# Side-chain swaps in a minibinder against ribosome hibernation promoting factor

The target was ribosome hibernation promoting factor from Planctomycetota.

Target sequence: MQLNMTGRHIDISDAMRDYSQGKVDKLARYYDRITSVDVICEQEASRYRVEMVVRADHKHTFVAHVDASEFYEAVDLLVDKMGRQLTDHKDKVRNRKHSKTGLRMPEAE

Starting binder sequence: GEEYDDKYKATLLYVKGEFIFSVEEYDKDTDSFEPLFSQETEVKSLKDGIAYVEGYYEGDDEDEPSYYYKVYFKQVSDHRWDLLYMELEEE

Modelled complex:
């Protein structure tokens, strides 16, 4: 499975790449139509934000992110989160109210 | 306060020269944000760190709804924008 990793303000070591590749390869157990995976890892002070973009057949795109205090923990959590999203893909039918009136020129929170 | 207005979360990412729009919806039963949809999108306007995004997400099958969206984002890093304002219409 093709994995591209980018570090923002952090150097991605060979060990980090190998660990991440091994975890990302497990996503194929849950969804066999994955074509590519991009991972962006950013470190700010003592925190890591790791974002994942999974591309699959029929131009499906899945995005997840996590924040954690350690890189390997962040990768573990992120792969778990993406795995759940991929397995639930078909069941994203929404019965809830989705109409949304935006505020005029809002402040997001 | 802000939690009741946070039924949706949205993020704009810039990855390998492409903008990717993603949306999550709050699920009261699980007390968590669950993914709604994501896709590559076009930024219609980018000025003073504010990105305007407008697009259409076509649901994949009969059980997945389609959405029309108009969204303003504020840049927070070289690859990520945070939500300012969103209109999301289920089709």
């Amino acid at each position: 499975m093709q994995l591209n990793m980018t570090g923002r303000h952090i150097d991605i070591s060979d060990a980090m790449r190998d660990y991440s590749q091994g975890k990302v390869d497990k996503l194929a157990r849950y969804y066999d139509r994955i074509t590519s995976v991009d991972v962006i890892c950013e470190q700010e002070a003592s925190r890591y934000r790791v974002e994942m973009v999974v591309r699959a057949d029929h131009k499906h795109t899945f995005v997840a992110h996590v924040d954690a205090s350690e890189f390997y923990e962040a990768v573990d959590l992120l792969v778990d989160k993406m795995g759940r999203q991929l397995t639930d893909h078909k069941d994203k039918v929404r019965n809830r109210k989705h109409s949304k009136t935006g505020l005029r020129m809002p402040e997001a929170e | 306060g802000e939690e009741y207005d946070d039924k949706y979360k949205a993020t704009l990412l810039y990855v390998k020269g492409e903008f990717i729009f993603s949306v999550e919806e709050y699920d009261k039963d699980t007390d968590s944000f669950e993914p709604l949809f994501s896709q590559e999108t076009e930024v219609k306007s980018l000025k003073d760190g504010i990105a305007y995004v407008e697009g259409y997400y076509e649901g994949d099958d009969e059980d997945e709804p389609s959405y029309y969206y108009k969204v303003y984002f504020k840049q927070v890093s070289d690859h990520r924008w945070d939500l300012l304002y969103m209109e999301l219409e289920e089709e």

All structures and binding effects described here were computed, not measured.

## Y26D/L36D

Against the starting design, the first reference, Y26D/L36D was computed to be strongly negative for binding. Binder Y26, on strand 2, had no steady target contact, and L36, on strand 3, only grazed target K92. The variant could not be placed reliably. Aspartate is a poor strand former, so the swaps may have unsettled the binder's own sheet.

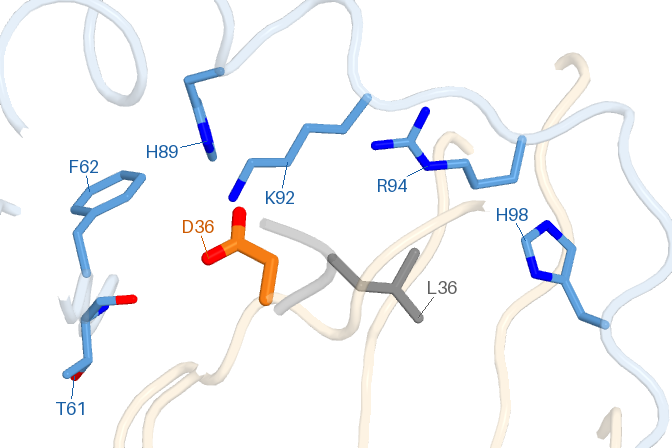
L36D laid onto the earlier pose near target H89, K92 and R94, with the old side chain gray, the new one orange and target residues blue. Dashes in these pictures mark polar contacts in a single prediction; the text counts only contacts that most of the models share.

## E40A/L83F

The predicted interaction with the target suffered with E40A/L83F. Alanine removed the salt bridge from binder E40, on strand 3, to target R55, while position 83 made no steady contact with either side chain. The binder shifted, its V15 gaining contacts with target V53 and R55 and its K16 leaving target N4. The lost bridge was a possible cause, but neither swap was tested alone.

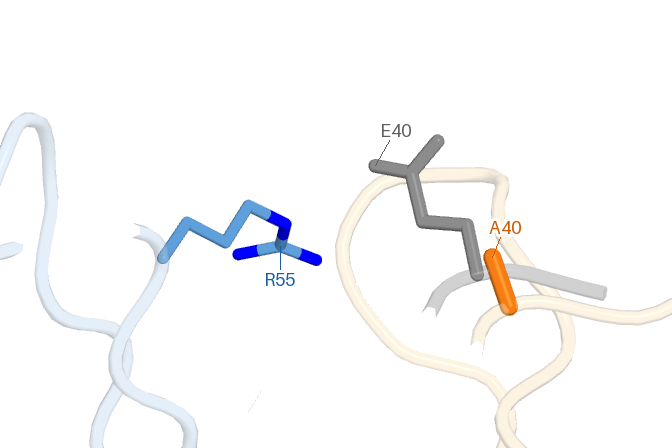
E40A beside target R55.

## L88W

L88W was expected to leave the complex about as stable as before. On binder strand 7, leucine had brushed target K100, and the larger tryptophan found no steady partner. In the shifted pose, binder I20 gained packing on target T61 while binder H79 lost it on target E42.

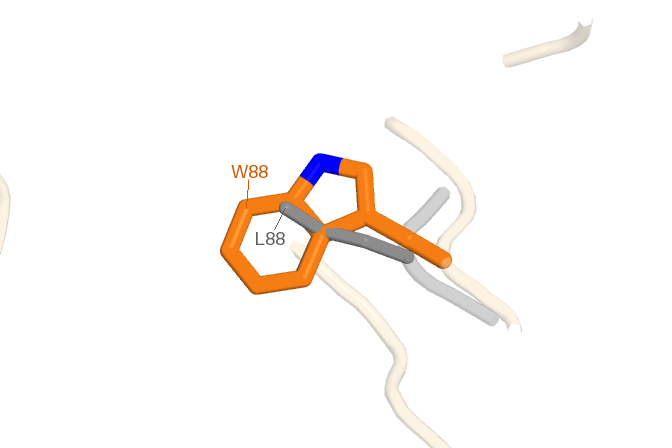
L88W, with the old binder laid onto the new pose and no target residue close enough to draw.

## V15D/I20V

Carrying V15D/I20V, the design was probably a far weaker binder than the reference, and its placement was uncertain. Binder V15, on strand 1, had rested against target D38 and I40, while I20, on strand 2, lightly touched target R55, T61 and V63. Aspartate at 15 would put a negative charge beside an acid and a hydrocarbon side chain, a likelier culprit than the trim at 20.

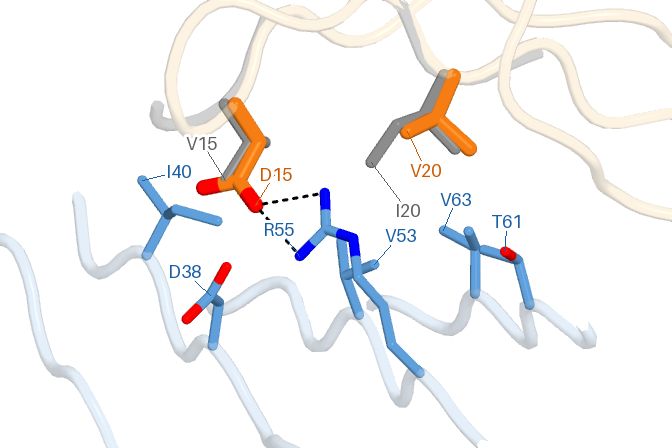
V15D and I20V with target D38, I40, V53, R55, T61 and V63.

## L13E/D78T

L13E/D78T likely disfavored complex formation heavily, leaving no dependable pose. Binder L13, on strand 1, had packed against target E51, so glutamate there risked repulsion. Threonine at loop position 78 also removed the charge that had paired with target R8. Either could have accounted for the loss.

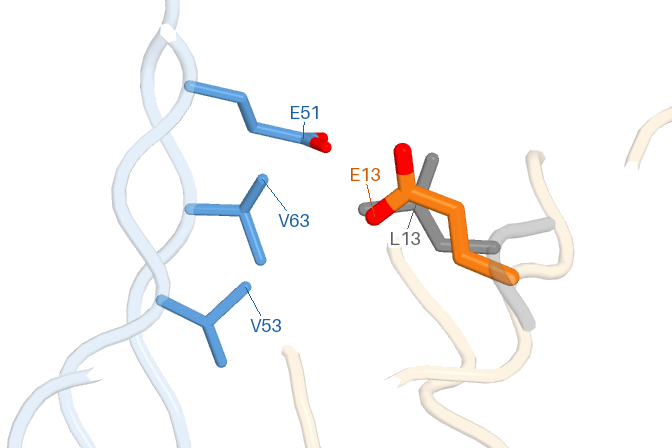
L13E near target E51, V53 and V63.

## L36P/S38N

The computed effect of L36P/S38N on binding was sharply negative, with no trustworthy placement. Both sites lay on binder strand 3, where L36 skimmed target K92 and S38 sat against target T61 and V63. Proline lacks the backbone NH used in strand pairing, and asparagine may have crowded the space serine filled.

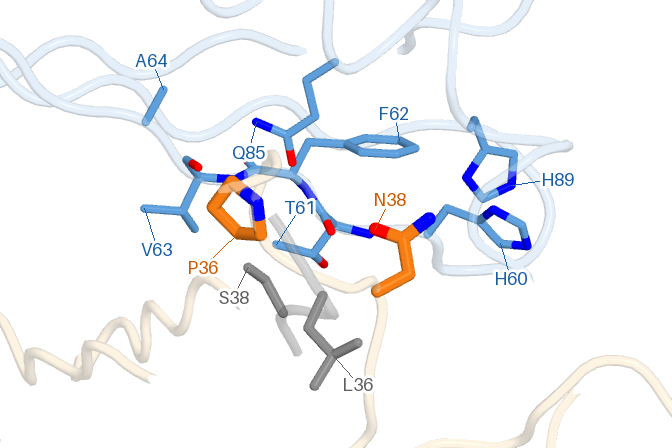
S38N and L36P laid onto the earlier pose near target T61, V63, Q85 and H89.

## L13I

The modelled interaction was essentially unaffected by L13I. Leucine's packing on target E51 gave way to glancing contacts with target E51, V53 and V63. As the pose moved, binder H79 gained target R8 and binder S22 lost target V63. Either aliphatic shape seemed acceptable at 13.

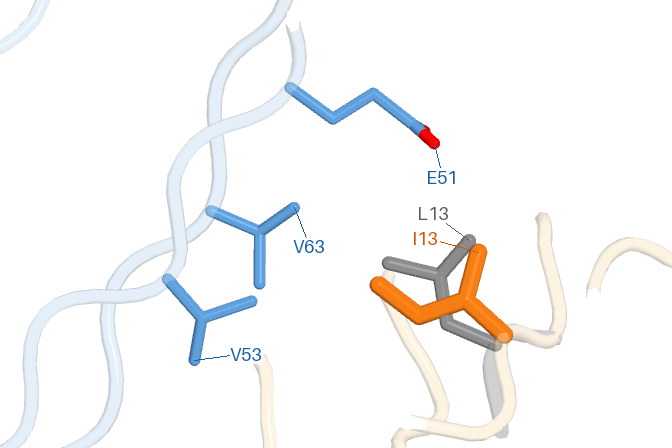
L13I near target E51, V53 and V63, with the old binder laid onto the new pose.

## Y26V/L84Y

Y26V/L84Y was expected to make little difference to the complex. Neither binder position, on strands 2 and 7, touched the target steadily before or after, although the pose shifted and binder H79 lost its packing on target E42. Tyrosine thus appeared dispensable at 26, at least when replaced by strand-friendly valine.

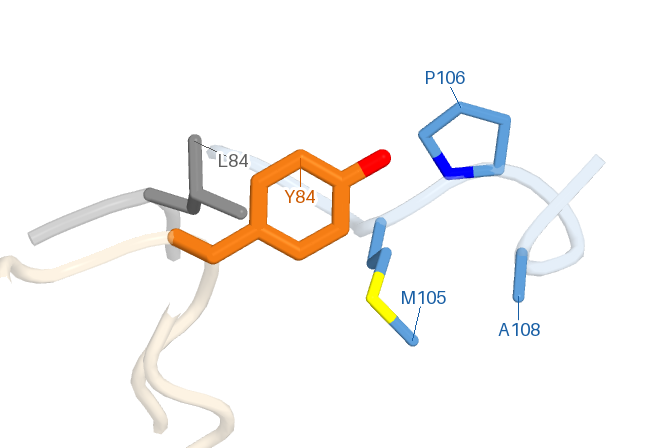
L84Y with target M105, P106 and A108.

## S38Q/H79R

With S38Q/H79R, the binder was predicted to be much weaker than the reference and could not be positioned with confidence. Glutamine needed more room than binder S38 had taken against target T61 and V63. Binder H79, in a loop, had packed on target I40 and E42, and arginine there would bring positive charge near target R8 and R49. Crowding and repulsion were both plausible.

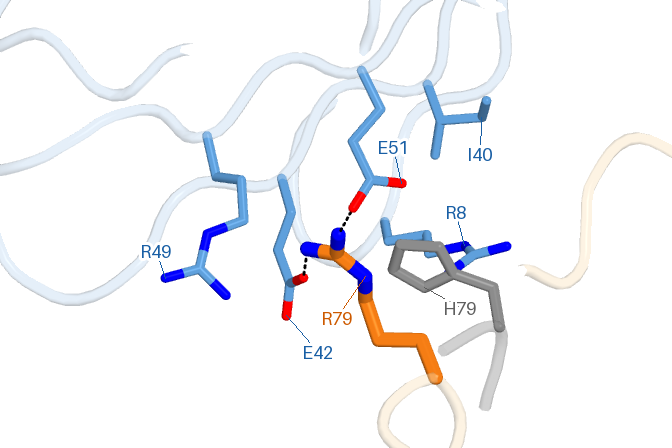
H79R among target R8, I40, E42, R49 and E51.

## K16Q

K16Q likely favored complex formation, and this variant became the reference. Binder K16, in the loop after strand 1, had packed on target N4 and D38 and formed a salt bridge with D38. Glutamine only brushed those residues, and the pose shifted. The contacts did not explain the gain, though a shorter, neutral side chain may have let the binder settle more comfortably.

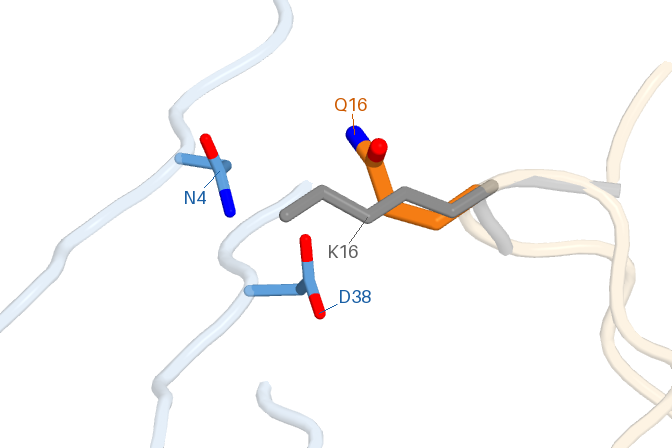
K16Q beside target N4 and D38, with the old binder laid onto the new pose.

## Q16T

Computed against the new reference, Q16T was flat for binding. Threonine kept the light contacts with target N4 and D38 and also grazed target R55. In the shifted pose, binder L13 packed on target E51 and binder E64 paired with target R96. The earlier gain therefore seemed to owe more to removing lysine than to glutamine itself, which stayed in the reference.

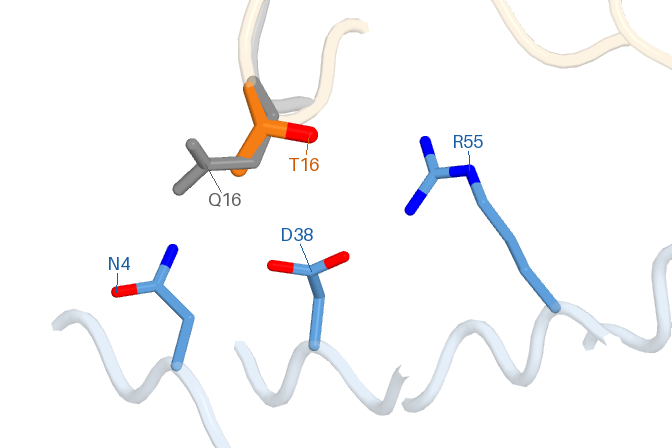
Q16T near target N4, D38 and R55.

## P35G

The predicted interaction was largely unaffected by P35G. The proline, on binder strand 3, had packed against Q85 in a target helix, and glycine kept only a faint contact. The shifted pose brought binder I20 onto target V53 and binder D63 onto target R96, perhaps compensating.

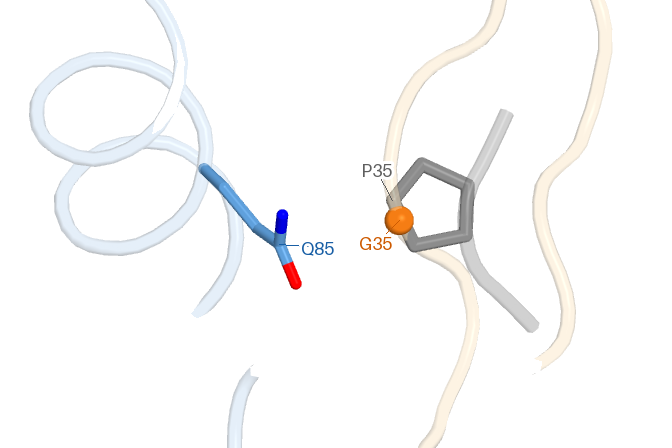
P35G beside target Q85.

## V15Q/D29N

V15Q/D29N was expected to weaken the complex greatly, and no reliable pose emerged. Binder D29 was a loop residue without a steady partner, whereas V15 had packed on target D38 and I40. Glutamine is uncharged, so if position 15 was responsible, both here and with aspartate, the common problem was probably losing a compact hydrophobic side chain.

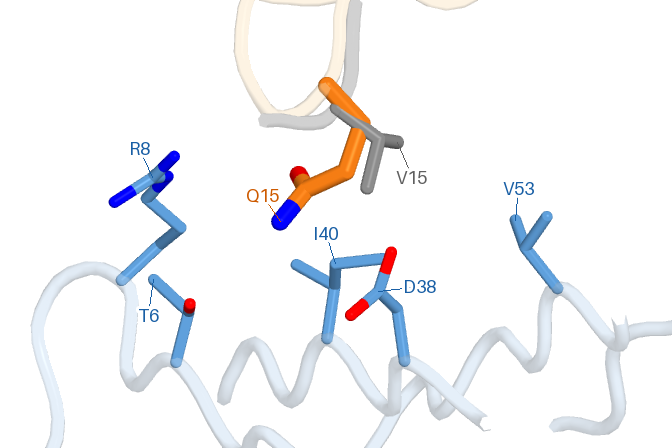
V15Q near target T6, R8, D38, I40 and V53.

## L13F/E18S

Carrying L13F/E18S, the design was probably a much weaker binder than the reference. Phenylalanine packed on target E51 and V63, which leucine now only grazed. Position 18, on binder strand 2, lightly touched target R55 with either side chain. The pose shifted, and binder D63 met target R96. Closer packing did not explain the loss, but the ring may have been too bulky, or the acid near R55 may have mattered.

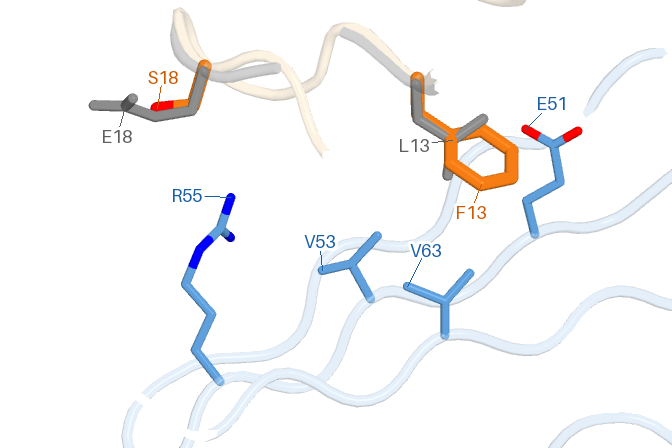
L13F and E18S with target E51, V53, R55 and V63.

## D29E/E40Q

D29E/E40Q likely left complex formation unaffected. Binder position 29 still had no steady partner, and in the shifted pose glutamine at 40 gave up the salt bridge to target R55. That bridge thus looked dispensable here, so its loss alone was a doubtful explanation for the E40A/L83F result.

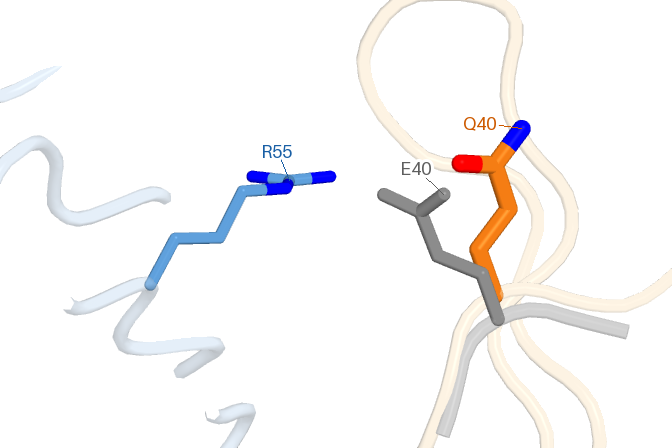
E40Q beside target R55.

## F21I/Q39H

F21I/Q39H was computed to be positive for binding and became the reference, retaining K16Q. Binder position 21, on strand 2, had no steady target contact before or after, and position 39, on strand 3, still just brushed target T61. However, the pose shifted so that binder I20 packed on target V53 and binder D60 hydrogen-bonded to target H89. The benefit was probably indirect and could not be assigned to either swap.

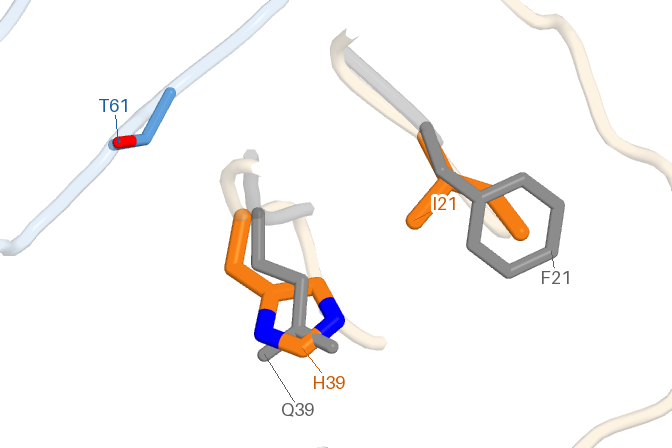
Q39H and F21I with target T61.

## L13F/E90L

The modelled interaction suffered with L13F/E90L. Phenylalanine again turned light contacts into packing on target E51 and V63, with a shift in pose, while position 90, at the end of binder strand 7, engaged nothing steadily. A second loss involving F13 strengthened the suspicion that the ring fitted poorly, although it was never tested alone.

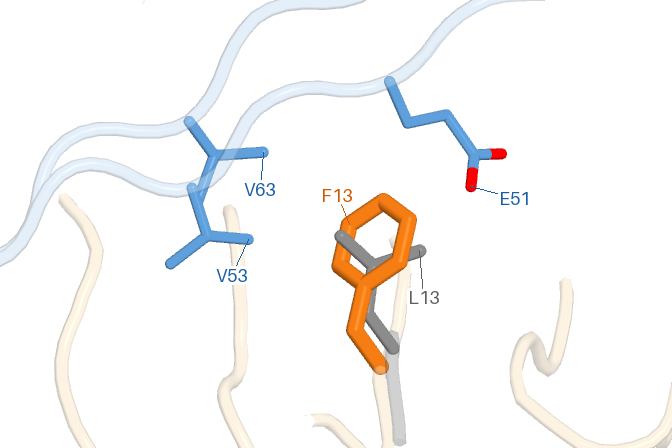
L13F near target E51, V53 and V63.

## Y4V/R80Y

Y4V/R80Y was expected to weaken the complex. Position 4, in the binder's first helix, had no steady contact either way. Binder R80, on strand 7, had packed on target R49 and formed a salt bridge with target E51. In a shifted pose, tyrosine packed on both but could not supply the charge pair, which may have been worth more than relief from the like charge of R49.

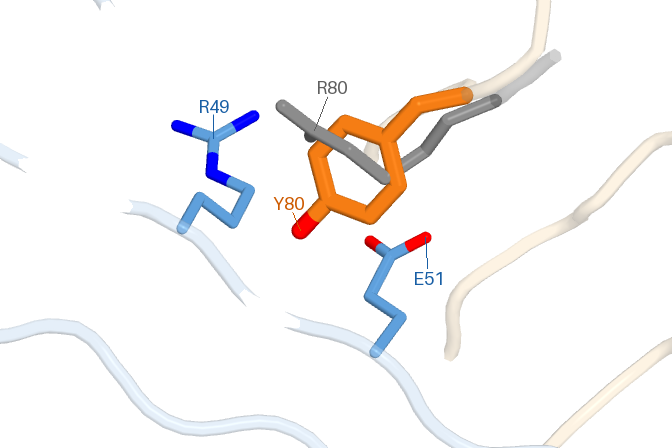
R80Y beside target R49 and E51.

## The K16Q/F21I/Q39H design

The best design overall carried K16Q/F21I/Q39H. It had a confidently modelled interface and was predicted to bind far better than the start.

Final binder sequence: GEEYDDKYKATLLYVQGEFIISVEEYDKDTDSFEPLFSHETEVKSLKDGIAYVEGYYEGDDEDEPSYYYKVYFKQVSDHRWDLLYMELEEE

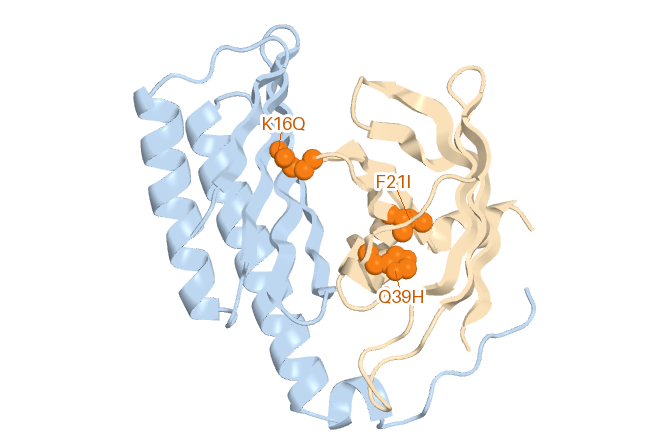
The final complex, with the target pale blue, the binder pale orange and the side chains that differ from the start as orange spheres.

## What the predictions favored against this target

The predictions favored a binder covering the target's strands with compact side chains. Binder V15 lay on target D38 and I40, binder I20 on target V53, and the small binder serines S22 and S38 on target V63, with S38 also meeting target T61. Binder position 13 accepted leucine or isoleucine, and 16 did better with a neutral polar residue than with lysine.

Polar contacts completed the interface. Binder D78 paired with target R8 and binder R80 with target E51, while binder H79 packed on target R8 and I40 and hydrogen-bonded to E51. Binder D60 hydrogen-bonded to target H60 and H89. Binder E40's bridge to target R55 and binder P35's packing on target Q85 looked replaceable, whereas I21 and H39 were worth keeping together.

The binder changes to avoid were polar residues at 15, an acid or aromatic ring at 13, larger side chains at 38, aspartate or proline at 36, arginine at 79, and loss of charge at 78 or 80. Each warning came from paired swaps, so the blame on any one position remained an inference.